User: An arginine on a helix of my target, a bacterial stress-response A/B barrel domain-containing protein, pairs with a glutamate of an antibody Fv. What else holds the two together?

Target: MIRHIVMVKLPQEIRAEAVEAIEAGMAPLPGKLSEIKYMDVGANISSSPKAHDLAIVLDFEDEAGLGVFAADPDHKEVVSYIRSRAESISIVDYVL

Starting Fv: VH: EVQLEQSGAELMKPGASVKISCKATGYILSAYPMEWIKQRPGHSLEWIGEIYPRSNTGYYNEKVKGKVTFTADASSNTAYMQLSSLTSEDSAVYYCARFPTPYEYWGQGTTLTVSS VL: DIELTQSPATLSVTPGDSVSLSCRASQSIESFLHWYQQKSHESPRLLIKYANSLESGIPSRFSGSGSGTDFTLSINSVETEDFGVYFCQQALQLPFTFGGGTKLDIK

The predicted pose of the binder on its target:
């Protein structure tokens, strides 16, 4: 089992709407992609200056499943949104 | 069915201002950003920016700083683009298109002609 | 800004010919490249998304390939309704940018 974690920091002026757009774009993916074994998308509640604005946590059985997810067009729409607007993106993958 | 209907062609003089509308039907305007794209005759498409309708926040291409202002009106389900201090360089077809990329839903375009 | 260079600028063909249109990016855009068709006095129409995914309702004679910096739109057996201008667009980085277009003309 592989856990894929993404943390995103967004420009202040679009933060609330951008978080909602990312949540909405991610929400239907588990219903479309059986390779997603677990998904959680959470908005930040911390006031820490080190905090990002949201986290995405995904579990896949193996690297092949992660590859199917990475190639999916509906997922790529969310990636395009994040990559083009985010101030910072941090990623970690690890074995469960 | 999602449709974007833009206001009609405009003939304007240099120095004037104009407001182009994009009325959304088939969805609630505040659910998605609205994108604006310019196309001058014989030129390619140019991304102008986007409006986040809920907060009325515009995000603009640096090339149009001070030229363009985006607004949205929830009651009429309509997004607007205002161009100020018009010059002949502003003569173009202007499109609205709904987020996300790739753009599936485009307005029909509004032709702006700026002529002395 | 990421610059997209399309070639050729104009391509004159007879219906039934097969063609390839090129789009090159000034830096890697991975697979975040879309293709649009635009006919005279119309808004653009989406054809291909993410380099190689055919949009629903688009004829299968259209296909896309490439990744990174080099991309190709192919039309197998051009039909009369295919004449128009074709634009590529990168969707990786703001500002989003479009190629200069390739005009597909009847010979």
């Amino acid at each position: 089992m592989i856990r894929h974690i993404v943390m995103v920091k967004l420009p202040q002026e679009i933060r609330a709407e951008a978080v909602e757009a990312i949540e909405a774009g991610m929400a239907p993916l588990p219903g479309k992609l059986s390779e997603i074994k677990y998904m959680d998308v959470g908005a930040n509640i911390s006031s820490s200056p080190k905090a990002h604005d949201l986290a995405i946590v995904l579990d896949f059985e193996d690297e092949a499943g992660l590859g199917v997810f990475a190639a999916d067009p509906d997922h790529k729409e969310v990636v395009s949104y994040i990559r083009s607007r985010a101030e910072s993106i941090s990623i970690v993958d690890y074995v469960l | 069915e999602v449709q974007l209907e833009q206001s009609g062609a405009e003939l304007m003089k240099p120095g004037a201002s104009v407001k182009i509308s994009c009325k959304a039907t088939g969805y609630i305007l505040s659910a998605y950003p609205m994108e604006w794209i310019k196309q001058r005759p014989g030129h390619s498409l140019e991304w102008i920016g986007e409006i986040y309708p809920r907060s009325n926040t515009g995000y603009y291409n640096e090339k149009v700083k001070g030229k363009v202002t985006f607004t949205a009106d929830a009651s009429s389900n309509t997004a607007y683009m205002q161009l100020s201090s018009l010059t002949s360089e502003d003569s173009a077809v202007y499109y609205c298109a709904r987020f996300p990329t790739p753009y599936e839903y485009w307005g029909q375009g509004t032709t702006l002609t700026v002529s002395s | 800004d990421i610059e997209l260079t399309q070639s050729p600028a104009t391509l004159s063909v007879t219906p039934g010919d097969s063609v390839s249109l090129s789009c090159r990016a000034s830096q890697s855009i991975e697979s975040f490249l879309h293709w649009y068709q635009q006919k005279s006095h119309e808004s653009p129409r989406l054809l291909i998304k993410y380099a190689n995914s055919l949009e629903s309702g688009i004829p299968s004679r259209f296909s896309g390939s490439g990744s990174g910096t080099d991309f190709t739109l192919s039309i197998n057996s051009v039909e009369t309704e295919d004449f128009g201008v074709y634009f590529c667009q990168q969707a990786l980085q703001l500002p989003f940018t479009f190629g200069g277009g390739t005009k597909l003309d009847i010979k």

Reply: That arginine is R85. I number each chain sequentially, marking heavy-chain residues H: and light-chain residues L:, and leaving target residues unprefixed. Every structure and effect here comes from prediction, with no binding measurements behind it.

The site is mostly helical. H:E50 makes the salt bridge to R85, while H:Y52 rests on I14 and E17 and hydrogen bonds to Y81 and R85. The light chain covers the stretch from P73 to S84.

User: True or false: swapping Y to R at position H:52 weakens predicted binding.

Reply: True, and by a lot. The mutant has no reliable pose, so its contacts can't be read. Plausibly, arginine loses the ring's fit against I14 and E17 and brings positive charge near R85. The starting design remains the running best.

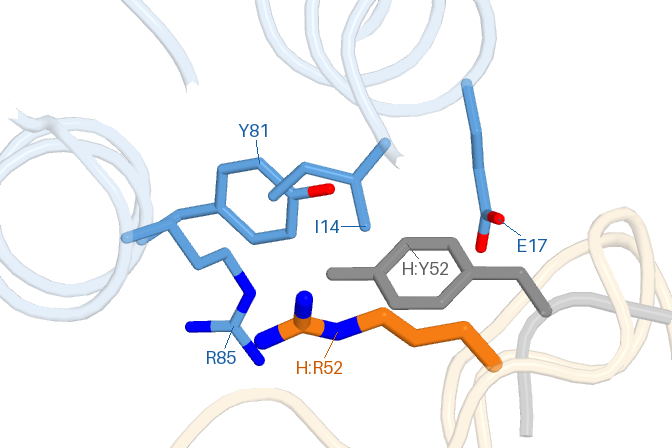
Y to R at H:52 beside I14, E17, Y81 and R85, with the old side chain gray, the new one orange and target residues blue. Here and below, any dashes link polar atoms that lie close in one sampled model; some don't hold up in repeat predictions, and the text doesn't count them.

User: Is a mutant with S to T at H:30, F to R at H:99 and K to R at L:49 a gain-of-binding variant?

Reply: Yes, it is predicted to gain binding and becomes the running best. The lysine at framework position L:49 had no consistent contact, whereas arginine lies against P73 and forms salt bridges with D74 and E77. H:99 gives up its packing on Y81, and neither it nor H:30 holds a steady contact here. Matching the acidic patch may explain the gain, but no swap is isolated.

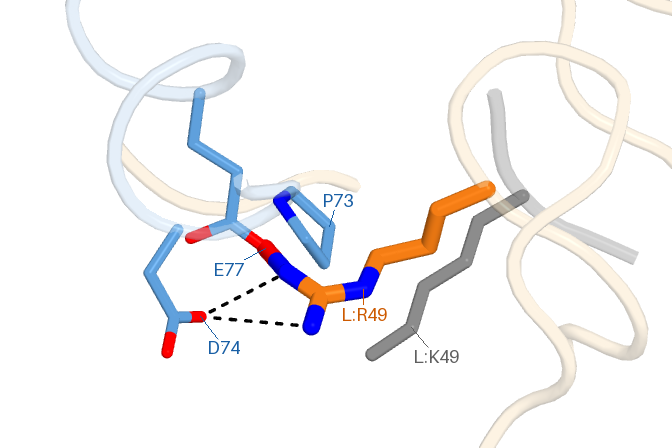
K to R at L:49, with P73, D74 and E77.

User: Classify the effect of A to G at H:31 on binding: increased, decreased or unchanged?

Reply: Increased, in the prediction, so the glycine carries forward. Alanine made no lasting contact, and glycine only grazes E17, A21 and Y81. Nearby, H:Y32 now packs on A21 and H:T57 on I14, although H:Y52 loses its bond to Y81. Removing the methyl may let the loop settle closer.

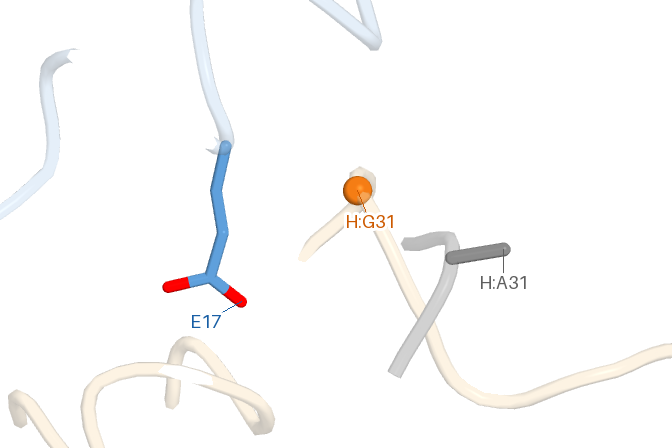
A to G at H:31 near E17, with the old binder overlaid on the new pose.

User: Is the binder improved by Y to V at H:52, R to N at H:54 and T to K at H:101?

Reply: It appears not; predicted binding worsens, and the swaps are dropped. Valine keeps E17 but loses I14 and the bond to R85. Asparagine replaces a salt bridge to E20 with a hydrogen bond. Lysine gives up threonine's bond to S80 and hardly reaches the target. Any of these losses could contribute.

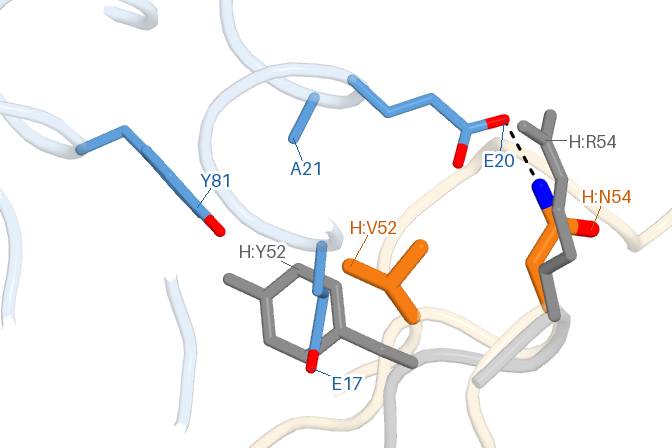
Y to V at H:52 and R to N at H:54 among E17, E20, A21 and Y81, with the old binder overlaid on the new pose.

User: With Y to I at H:32 and P to L at H:53, would the complex be more or less stable?

Reply: More stable, as modelled, making this the running best. Isoleucine packs on A21 as tyrosine did, and its compact hydrocarbon may suit that small nonpolar spot better. Proline only brushed E17; leucine, which has a backbone NH, hydrogen bonds to it through the main chain. H:T30 also gains A24, and H:Y52 regains its bond to Y81.

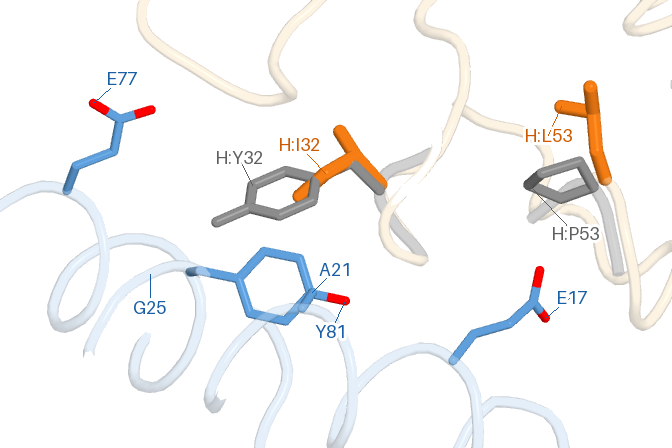
Y to I at H:32 and P to L at H:53, with E17, A21, G25, E77 and Y81.

User: Would you expect R to G at H:99 and R to K at L:49 to destabilise the complex?

Reply: Yes, it is predicted to be greatly destabilised, so both arginines stay. In the running best, H:R99 now forms a salt bridge with E77, and glycine has nothing to replace it. Lysine at L:49 keeps the charge but loses the bridges to D74 and E77. The acidic patch loses both partners at once, which probably explains the large drop.

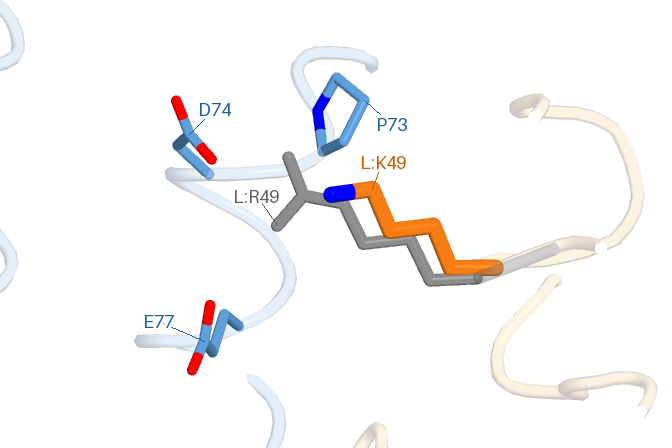
R to K at L:49, facing P73, D74 and E77.

User: True or false: with F to E at L:32, the mutant binds less tightly than the running best.

Reply: True, it is predicted to bind less tightly, and phenylalanine stays. The ring lies across K76, V79 and S80, while glutamate offers only a hydrogen bond to S80. Despite the lysine nearby, this spot seems to want a broad nonpolar surface.

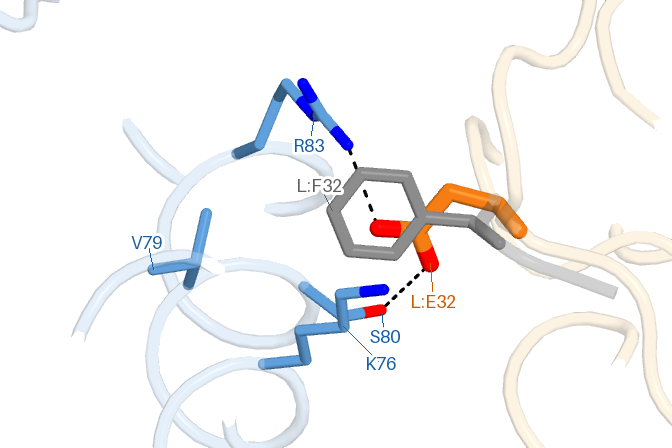
F to E at L:32, with K76, V79, S80 and R83.

User: Do Y to N at H:52 and R to N at H:54 give a gain of binding?

Reply: No, they give a large predicted loss and are discarded. H:N52 still touches E17 but loses I14, Y81 and R85. H:N54 keeps none of arginine's contacts with E17 and E20. Both side chains are probably too short, though their shares of the loss can't be separated.

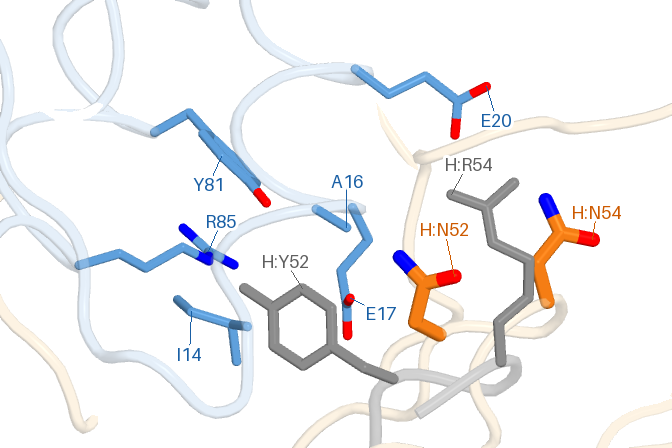
Y to N at H:52 and R to N at H:54, with I14, E17, E20, Y81 and R85.

User: How would you classify L back to P at H:53?

Reply: Predicted binding is essentially unchanged, and the running best keeps leucine. Proline loses the backbone bond to E17, so that bond looks dispensable. This suggests that isoleucine at H:32 supplied most of the earlier pair's gain.

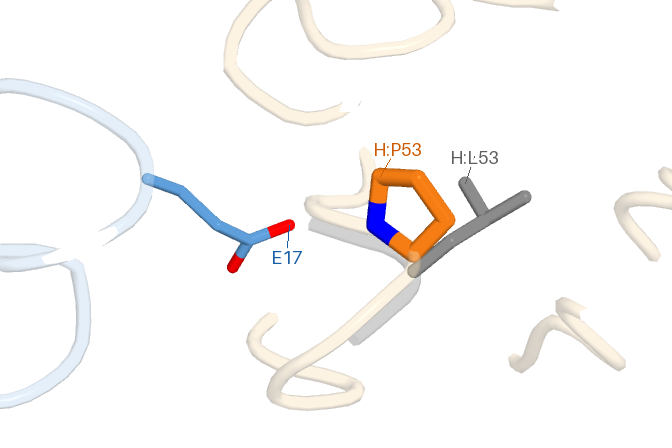
L to P at H:53, next to E17.

User: Is the binder improved by R to Y at L:49 and Y to F at L:50?

Reply: It appears not; the prediction hardly moves, and neither is kept. Tyrosine holds P73 but forfeits the salt bridges to D74 and E77. Phenylalanine preserves the packing on P73, K76 and E77 and adds S80. Extra packing may offset the lost charge, and H:R99 is still there for E77.

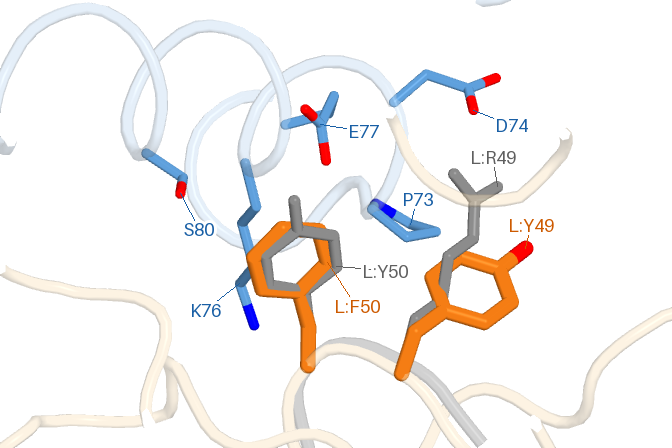
R to Y at L:49 and Y to F at L:50, with P73, D74, K76, E77 and S80.

User: Would T to N at H:30, Y to F at H:52 and Y to R at L:50 make the complex more or less stable?

Reply: Much less stable, by prediction, so the running best stands. H:N30 trades A21 and A24 for E20. H:F52 still packs on I14 and E17 but has no hydroxyl to bond with Y81 and R85. L:R50 retains the packing and gains a bridge to E77, while H:R99 loses its own. The missing hydroxyl and crowded positive charges are both plausible causes.

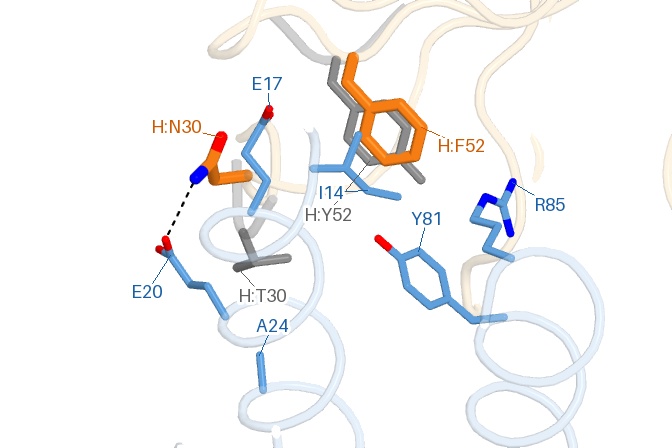
T to N at H:30 and Y to F at H:52, with I14, E17, E20, A24, Y81 and R85.

User: Would you expect T to N at H:30, T to H at H:101 and R to E at L:49 to destabilise it?

Reply: No, computed stability stays about the same, and the swaps aren't adopted. H:N30 loses A21 and A24, and L:E49 puts negative charge close to E77. Histidine leaves S80 but bonds to D74 and packs on D74 and E77, perhaps compensating. The result also hints that H:N30 was not the main trouble in the previous mutant.

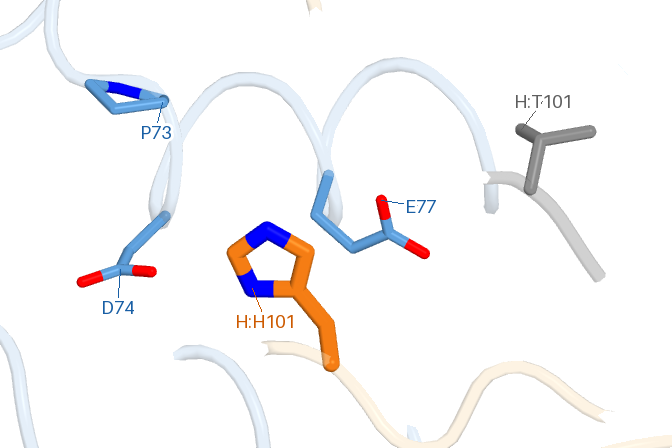
T to H at H:101 near P73, D74 and E77, with the old binder overlaid on the new pose.

User: True or false: F to Y at L:96 makes the binder hold the target less tightly.

Reply: False; predicted binding is roughly equal, and phenylalanine remains. Packing on S84 gives way to a hydrogen bond with R85, apparently an even trade.

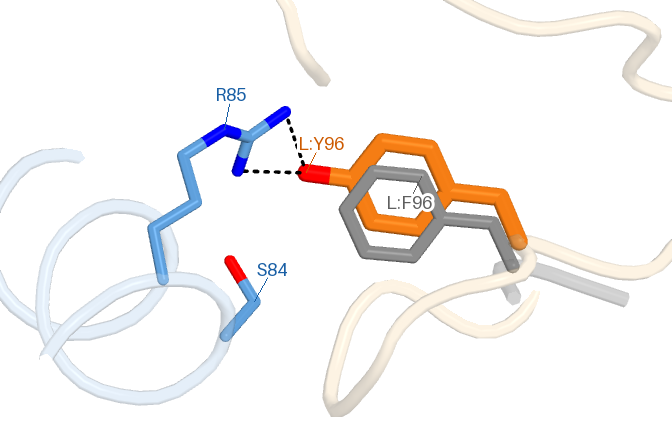
F to Y at L:96, with S84 and R85.

User: Should L to N at H:29 be considered a gain-of-binding swap?

Reply: No, it is neutral in the model and isn't carried forward. Leucine skims E20 and asparagine skims A21 and A24, so this position seems peripheral.

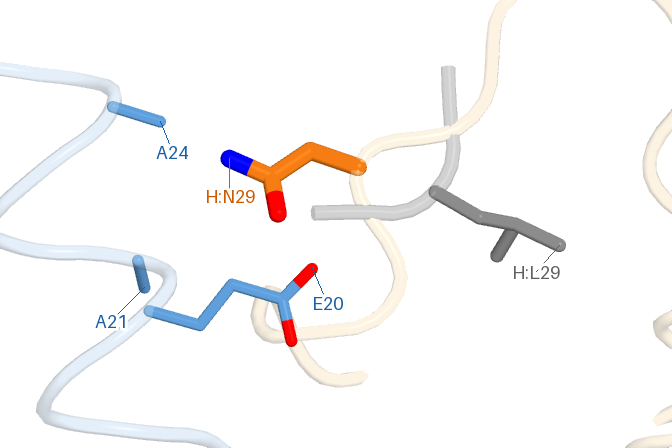
L to N at H:29, with E20, A21 and A24.

User: Classify the combined effect of S to R at H:55, T to Q at H:57 and P to R at H:100.

Reply: Predicted binding is decreased, so the running best holds. H:R55 leans on E17 without serine's hydrogen bonds. Glutamine loses threonine's packing on E13 and I14, and H:R100 loses proline's on Y81 and R85. Small residues seem to fit here better than long ones, though no single swap can be blamed.

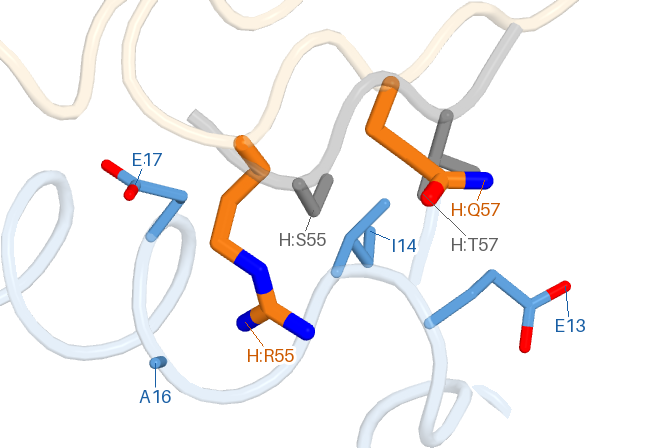
S to R at H:55 and T to Q at H:57, with E13, I14, A16 and E17.

User: Is the binder improved by E to N at H:50?

Reply: It appears not; modelled binding worsens, and glutamate stays. Its salt bridge with R85 shrinks to a glancing contact, probably because asparagine is shorter and uncharged.

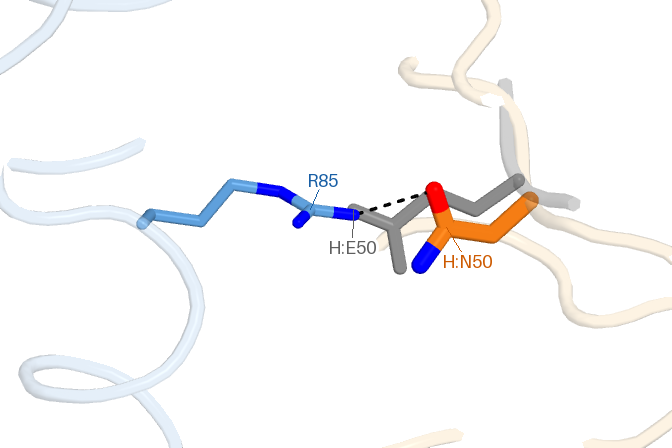
E to N at H:50, facing R85.

User: Which design comes out best, and what does this target want?

Reply: The best carries H:T30, H:G31, H:I32, H:L53, H:R99 and L:R49. It is predicted to bind far better than the start, with a confidently modelled interface.

Final Fv: VH: EVQLEQSGAELMKPGASVKISCKATGYILTGIPMEWIKQRPGHSLEWIGEIYLRSNTGYYNEKVKGKVTFTADASSNTAYMQLSSLTSEDSAVYYCARRPTPYEYWGQGTTLTVSS VL: DIELTQSPATLSVTPGDSVSLSCRASQSIESFLHWYQQKSHESPRLLIRYANSLESGIPSRFSGSGSGTDFTLSINSVETEDFGVYFCQQALQLPFTFGGGTKLDIK

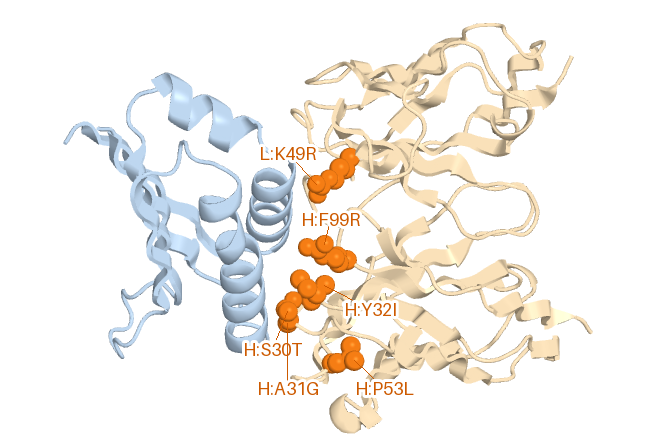
The whole final complex, with the target pale blue, the binder pale orange and side chains that differ from the start as orange spheres.

The predictions favor acidic partners for R85, at H:50 and H:35, and tyrosine at H:52 to span I14, E17, Y81 and R85. Every mutant replacing that tyrosine fares worse, though only one changes it alone. Around it, they favor arginine at H:54 for E20, small polar residues at H:55 and H:57, and proline at H:100, each tested only in combination. Near A21, they favor glycine at H:31 and isoleucine at H:32.

Across the site, they favor an aromatic ring at L:32 over K76, V79 and S80, and another at L:50. Arginines at H:99 and L:49 suit the D74 and E77 patch, although L:49 can change when accompanied by other swaps. H:29, H:53 and L:96 tolerate the alternatives tried. Avoid replacing H:Y52, removing the charge at H:50, putting an acid at L:32, or stripping both arginines from the acidic patch.